# Side-chain chemistry of a minibinder against FMN reductase

This site on FMN reductase poses a mixed chemical problem. Hydroxyls, backbone groups and an arginine lie near aromatic and aliphatic surfaces, so a binder must cover nonpolar patches while replacing the hydrogen bonds that polar groups make with water. All structures here are model-generated, and the binding effects are predicted from them, not measured.

Target sequence: MSRSDHSRPPLIVGIGGTTRAASSTERALAFALRGAEAAGAHTRLFGGTFLHSLPHYAPEQPARTDEQRELIEAVRRADAVIIATPGYHGGVSGLVKNALDTLEELRADERPYLDGRAVGCIVTAYGWQAAGSVLTSLRSIVHALRGWPTPFGAGINTLETRFDSVDSCSDPKVIEQLATVGQQAAQFALAFNAQRAHGAPAASNHSTANRTSAPSTPTSIAADGRSARVLHAV

Starting 85-residue binder: GRHMGNSPPAKALAKDSERIAEEIKQAIRGGFFEDEEELVAYLKAILPPLIKKYSEELGVPPEEVKAYMLEYIREAIDEVIKEAN

Here is the predicted structure of the unmutated complex.
Amino acid sequence: MSRSDHSRPPLIVGIGGTTRAASSTERALAFALRGAEAAGAHTRLFGGTFLHSLPHYAPEQPARTDEQRELIEAVRRADAVIIATPGYHGGVSGLVKNALDTLEELRADERPYLDGRAVGCIVTAYGWQAAGSVLTSLRSIVHALRGWPTPFGAGINTLETRFDSVDSCSDPKVIEQLATVGQQAAQFALAFNAQRAHGAPAASNHSTANRTSAPSTPTSIAADGRSARVLHAV
Amino acid sequence: GRHMGNSPPAKALAKDSERIAEEIKQAIRGGFFEDEEELVAYLKAILPPLIKKYSEELGVPPEEVKAYMLEYIREAIDEVIKEAN
């Protein structure tokens, strides 16, 4: 029996960002996707600009936009998903939730919604309380969509952690946490691909362009340093 | 806070500075801001009209009004950061 094709790289789809180009949410997602790539996956990123292009999901309407169809097809082919959201008003952002609501179109699939997929969960929030509560809420949404939340979810307090670019995070522990989310998603996907290789056609293999170098210097940041930096930039 | 005197516009400046600082603390505690850059963008949107107003009413340079207001805001941010730790 030939089993060598079960080594096919899994596809990990990332969904997350905000309406800002300099989104910490999207940057955190990029770090996690690079962790998945290091574990042998191909990745695809649906960032904030793409998510902003999605109309509000309306199941009664007869047509889907090209962007909605693209997201739906990418998730259909995905072996795992990573979701990153800011913490807004105690919950997942409207932007990210609308993208997740669009996955209703997968209701009749062999694997409905997120069934059979690990789902990495990332929250960026300005404060620990919001990071923790929104991470719990996101995991509940993942369960409702029949996904398997990875055992580790990343709640990131952006009062203490900066993402100065797609390649730069100020806290090496946060970098490791994001890599862990990506690694767990990829490991689950690899195990599932091995089980499916006997009778399943190969999924489309894509790699995202959101690659980066290792983060540079994290710093020990005192409370005065953070507030002074904000005030200087104003 | 620093002193700008006890005139009616100086007292109004202190009240506005305190109100904005409290609003920022509540927004951070409520999970409004994603990150530091979003907070900076918010401040850049709301402070200039007040700085202009109080600079004119007090007869002081805008830079002095800005420094006064930012001291209240700095204290608010420091307070929230200490709570997160």

Each step mutates the reference, the best binder so far, which changes only when a variant ranks higher.

## 1. Positions 34 and 84

Mutating glutamate 34 to lysine and alanine 84 to phenylalanine ranks far lower. The binder's loop residue Glu34 forms a salt bridge with target Arg20 and hydrogen bonds with target Thr18, Ser23, Thr25 and nearby backbone, whereas Ala84, in binder helix 3, only grazes the surface. Lysine probably suits this anion-friendly pocket poorly, although the variant cannot be placed reliably.

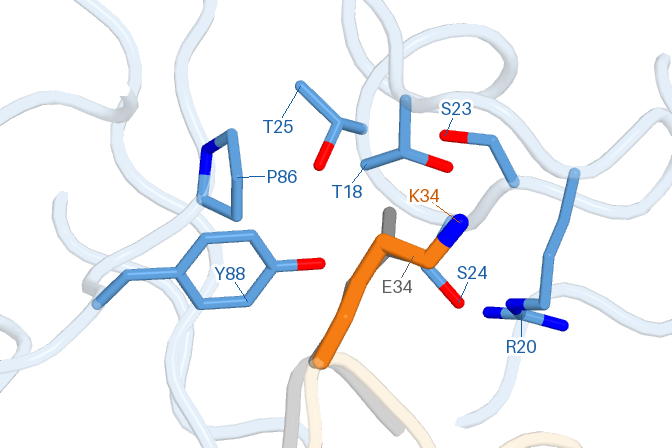
Glutamate 34 (gray) to lysine (orange), overlaid on the reference pose, with target Thr18, Arg20, Ser23 and Thr25 (blue). Dashes in these pictures mark polar contacts in a single prediction; only those that persist from model to model count as bonds in the text.

## 2. Positions 34 and 74

Glutamate 34 to aspartate, with arginine 74 to tryptophan, ranks far lower. No dependable pose emerges. Aspartate keeps the charge but may fall short of the pocket's donors, while tryptophan may crowd target Leu231, against which binder Arg74 rests.

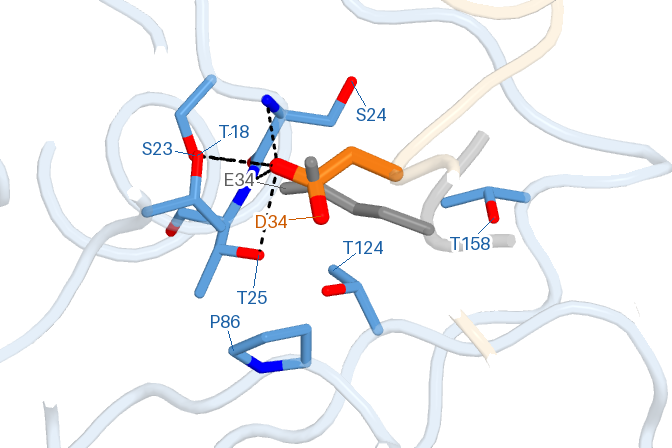
Glutamate 34 to aspartate, with target Thr18, Ser23, Ser24 and Thr25.

## 3. Positions 37 and 85

Changing glutamate 37 to alanine and asparagine 85 to glutamine leaves the rank about the same. Binder helix 2 loses a salt bridge to target Arg20, which seems dispensable, perhaps because other carboxylates still engage that arginine. The terminal residue trades a glancing contact with target Glu160 for one with target Ile221.

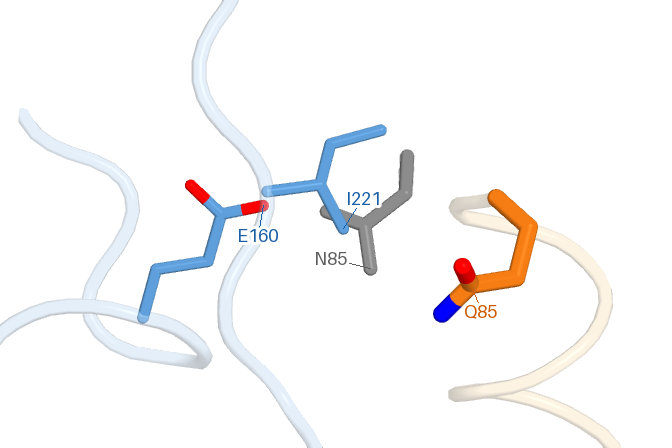
Asparagine 85 to glutamine, with target Glu160 and Ile221.

## 4. Positions 35 and 81

With aspartate 35 to leucine and isoleucine 81 to threonine, the design ranks lower. Binder Asp35 pairs with target Arg20 and hydrogen-bonds to target Ser24, neither of which a leucine side chain can do. Threonine offers less nonpolar surface where binder Ile81 meets target Leu159, Ala223 and Arg226. Either loss could matter, and the new pose is uncertain.

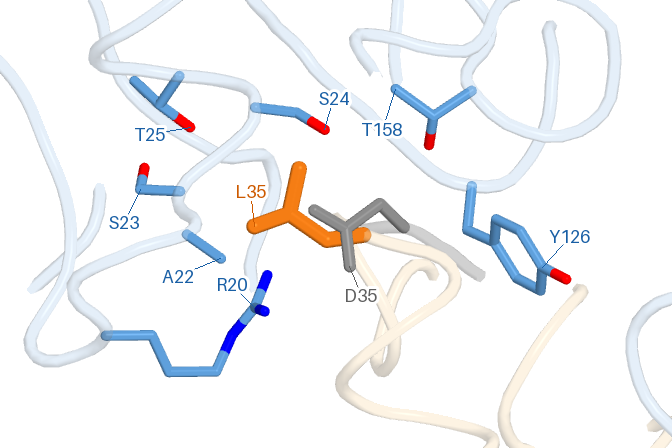
Aspartate 35 to leucine, overlaid on the reference pose, with target Arg20 and Ser24.

## 5. Positions 66 and 85

Lysine 66 to arginine and asparagine 85 to arginine together rank roughly level with the reference. In binder helix 3, Arg66 keeps a hydrogen bond to the backbone of target Val234 and adds one to that of Leu231, but loses lysine's packing. Binder Arg85 finds no lasting partner.

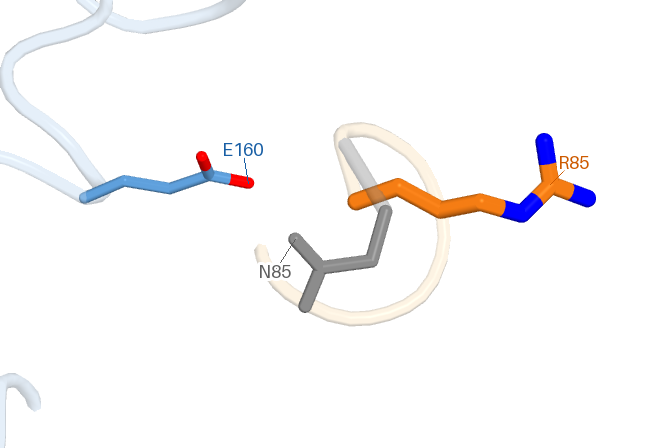
Asparagine 85 to arginine, with target Glu160.

## 6. Positions 35 and 36

The variant carrying aspartate 35 to tyrosine and glutamate 36 to aspartate ranks lower. Tyrosine removes a charge beside target Arg20, and the shorter acid may miss binder Glu36's salt bridge to target Arg229 and its contact with target Val230. Without a trustworthy pose, both explanations remain inferences.

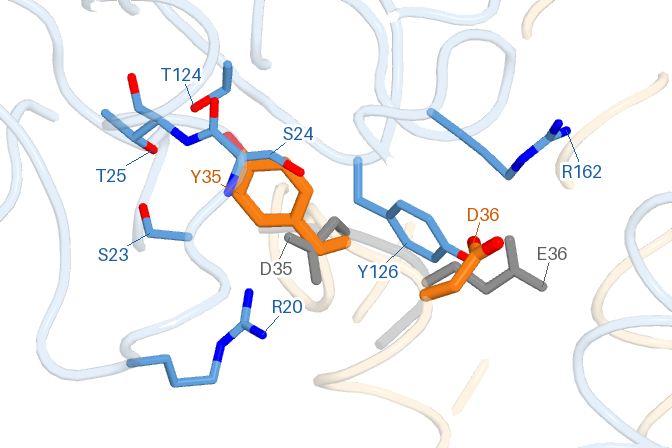
Aspartate 35 to tyrosine and glutamate 36 to aspartate, overlaid on the reference pose, with target Arg20, Ser24 and Tyr126.

## 7. Positions 34 and 36

Mutating glutamate 34 to glutamine and glutamate 36 to methionine ranks far lower. The binder's placement is unresolved. Glutamine preserves glutamate's length, so the likely cost is charge, lost opposite both target Arg20 and Arg229.

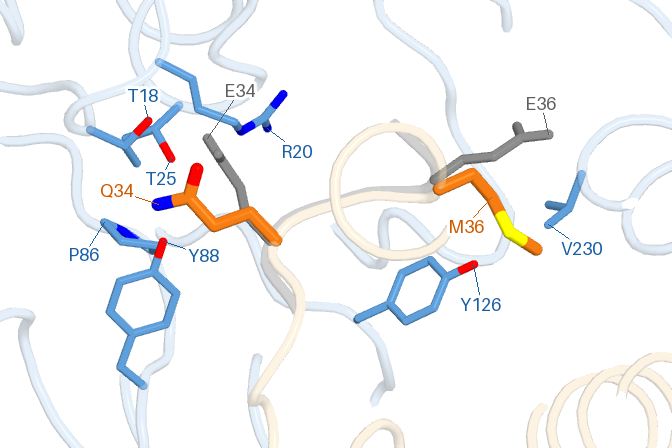
Glutamate 34 to glutamine and glutamate 36 to methionine, overlaid on the reference pose, with target Arg20, Tyr126 and Val230.

## 8. Positions 35 and 37

Aspartate 35 to arginine, combined with glutamate 37 to tyrosine, ranks much lower. Both original acids pair with target Arg20. Removing them while adding a positive charge plausibly turns attraction into repulsion, though no reliable structure shows this.

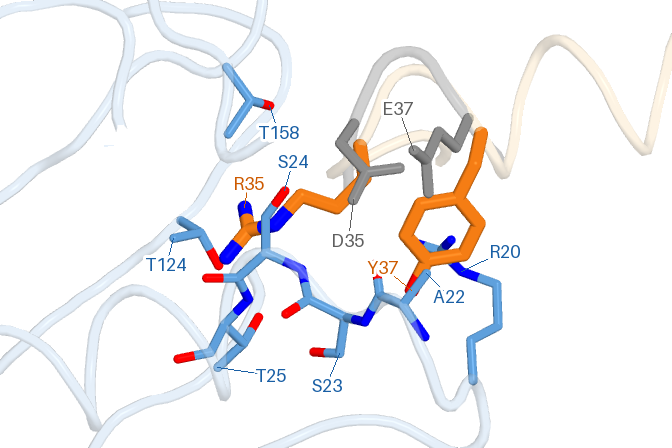
Aspartate 35 to arginine and glutamate 37 to tyrosine, overlaid on the reference pose, with target Arg20 and Ser24.

## 9. Positions 38 and 84

With glutamate 38 to aspartate and alanine 84 to glutamine, the design ranks higher. In binder helix 2, Asp38 forms a salt bridge with target Arg20, which glutamate merely leaned against. Binder Gln84 reaches further than alanine, lying against target Gly127 and Leu159 and hydrogen-bonding to the backbone of target Trp128. Either gain may contribute, and both mutations enter the reference.

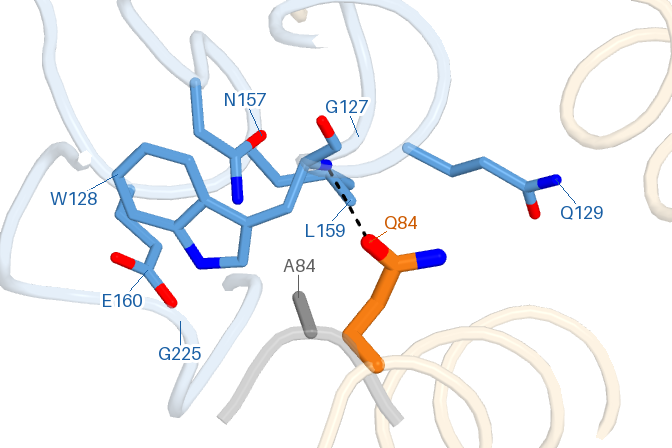
Alanine 84 to glutamine, with target Gly127, Trp128 and Leu159.

## 10. Positions 34 and 77

Changing glutamate 34 to valine and isoleucine 77 to glutamate ranks far lower. Valine cannot reproduce glutamate's polar network. Binder Ile77, in helix 3, has no persistent target contact in this reference, but a charge there might disturb the binder's own packing. The modelled pose is too doubtful to settle this.

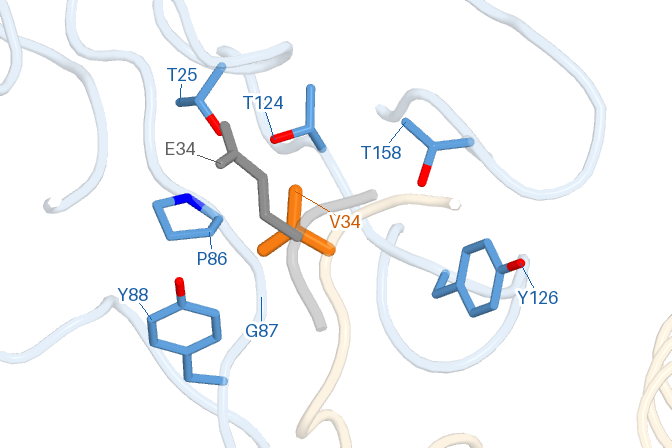
Glutamate 34 to valine, with target Thr25, Pro86 and Thr158.

## 11. Positions 30 and 32

Glycine 30 to isoleucine, with phenylalanine 32 to tryptophan, leaves the rank essentially unchanged. Binder Ile30 only brushes the target, and Trp32 in the adjoining loop keeps contact with target His89 but loses target Tyr88. Binder Gly31 gains backbone hydrogen bonds while binder Glu34 loses its bond to target Thr18, so the effects may cancel.

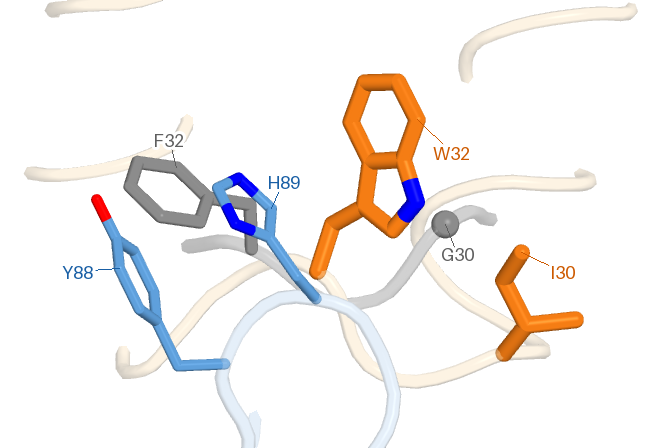
Phenylalanine 32 to tryptophan and glycine 30 to isoleucine, with target Tyr88 and His89.

## 12. Positions 32 and 85

The variant carrying phenylalanine 32 to alanine and asparagine 85 to valine ranks higher. Alanine gives up the ring's packing against target Tyr88 and His89, and neither terminal residue holds the target. Binder Gln84 gains a hydrogen bond to target Asn157, but contacts at the mutated positions do not explain the improvement. Both mutations are carried forward.

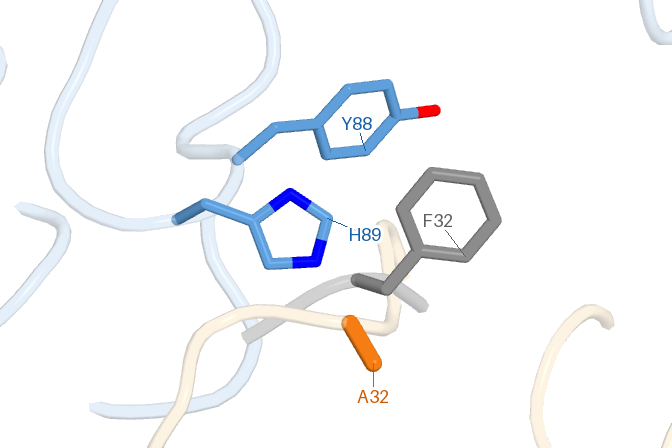
Phenylalanine 32 to alanine, with target Tyr88 and His89.

## 13. Positions 31 and 34

Mutating glycine 31 to glutamine and glutamate 34 to histidine ranks far lower. No convincing complex results. Histidine puts a ring without negative charge into the carboxylate's pocket, and glutamine may strain the loop where binder Gly31 bonds, backbone to backbone, with target His89.

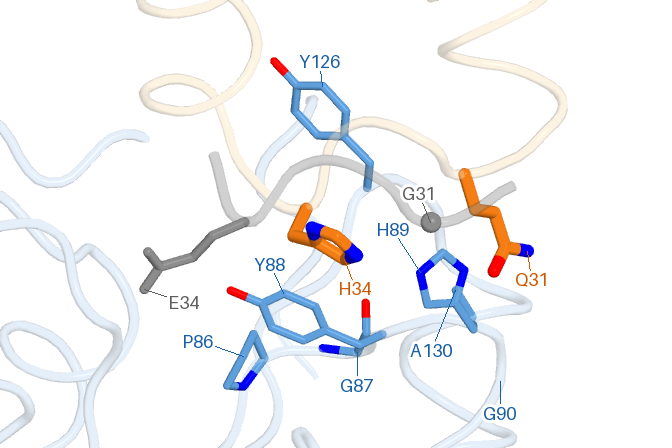
Glutamate 34 to histidine and glycine 31 to glutamine, with target Pro86, Tyr88 and His89.

## 14. Positions 82 and 84

Lysine 82 to arginine and glutamine 84 to asparagine make no appreciable difference to the rank. Neither side chain at 82 engages the target steadily. Binder Asn84 loses the bond to target Asn157 but adds one from its own backbone to target Trp128, possibly compensating.

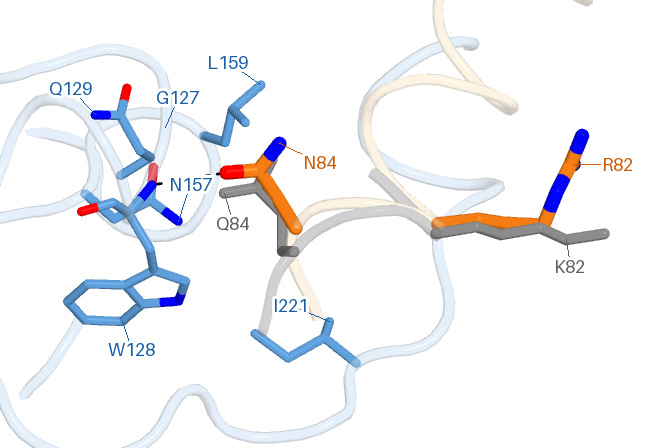
Glutamine 84 to asparagine and lysine 82 to arginine, with target Trp128, Asn157 and Leu159.

## 15. Positions 37 and 77

Changing glutamate 37 to alanine and isoleucine 77 to leucine ranks far higher. Alanine forfeits a salt bridge to target Arg20, while leucine meets target Ser227 and Val230, as isoleucine does in this reference. Elsewhere, binder Arg29, Gly30 and Ile73 gain contacts with target Gln129, His89 and Leu231, respectively.

Leucine favors helices more than isoleucine does and may seat helix 3 better. The neutral result with alanine in step 3 also points toward leucine, but no variant isolates it. Both mutations join the reference.

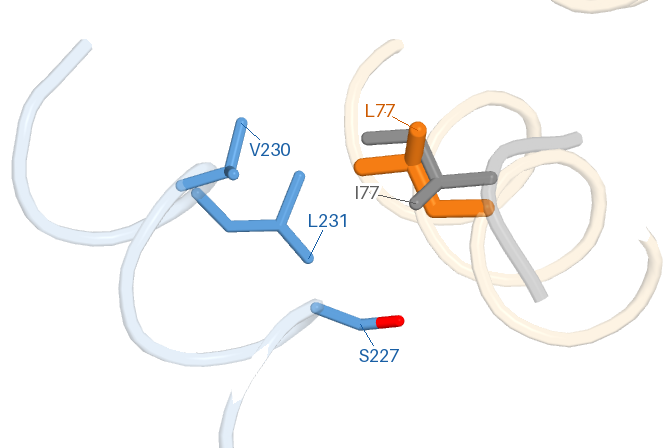
Isoleucine 77 to leucine, with target Ser227, Val230 and Leu231.

## 16. Positions 29 and 31

With arginine 29 to glutamate and glycine 31 to asparagine, the design ranks lower. In binder helix 1, Glu29 loses arginine's contact with target Gln129. Binder Asn31 keeps the backbone bond to target His89 and adds packing against target Tyr88 and Ala130. However, target Tyr126 loses its backbone bond to binder Phe33 and its contact with binder Glu36, suggesting a shifted loop.

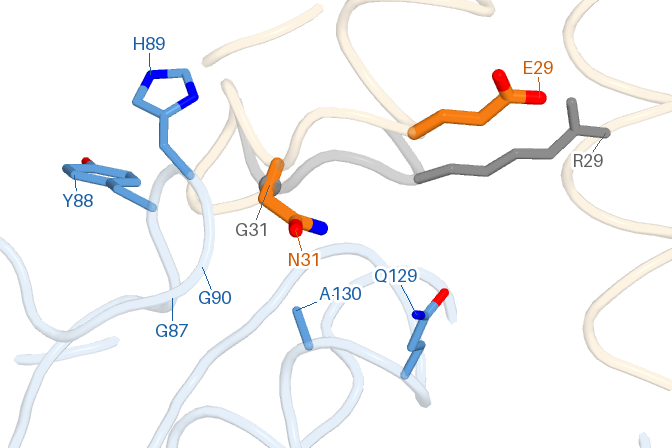
Glycine 31 to asparagine and arginine 29 to glutamate, with target Tyr88, His89 and Gln129.

## What the predictions favor

The best design comes from step 15 and ranks far higher than the start, with a confidently predicted interface. It carries Ala32, Ala37, Asp38, Leu77, Gln84 and Val85.

Final sequence: GRHMGNSPPAKALAKDSERIAEEIKQAIRGGAFEDEADLVAYLKAILPPLIKKYSEELGVPPEEVKAYMLEYIREALDEVIKEQV

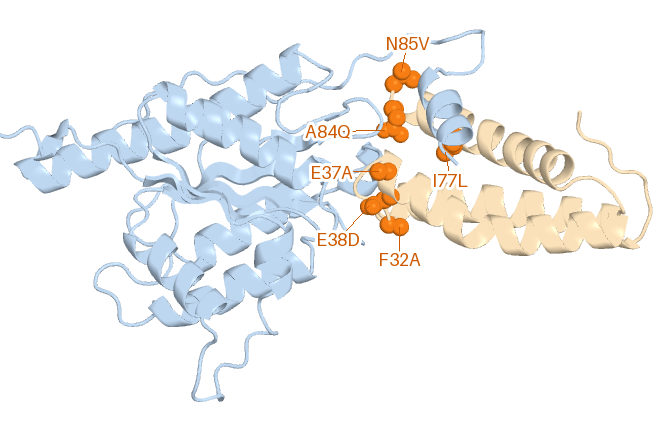
The final complex, with the target pale blue, the binder pale orange and side chains that differ from the start as orange spheres.

The predictions favor an acidic binder loop, with Glu34 and Asp35 facing target Arg20 and the neighboring hydrogen-bond donors. Every variant replacing Glu34 ranks far lower, even with aspartate or glutamine, and those replacing Asp35 also fall, although each carries a second mutation. Binder Glu36 and Asp38 add salt bridges, while position 37 needs no charge.

Around this anchor, the models favor nonpolar binder side chains: Ile28, Phe33 and Leu39 against target Tyr126, and Val40, Leu43, Leu70, Ile73 and Leu77 along the target's C-terminal end. An amide suits binder position 84, alanine suffices at 32, and position 85 makes little contact. The changes to avoid are removing or reversing the charges at 34 and 35, shortening Glu34 and, more tentatively, replacing Arg29 or Gly31.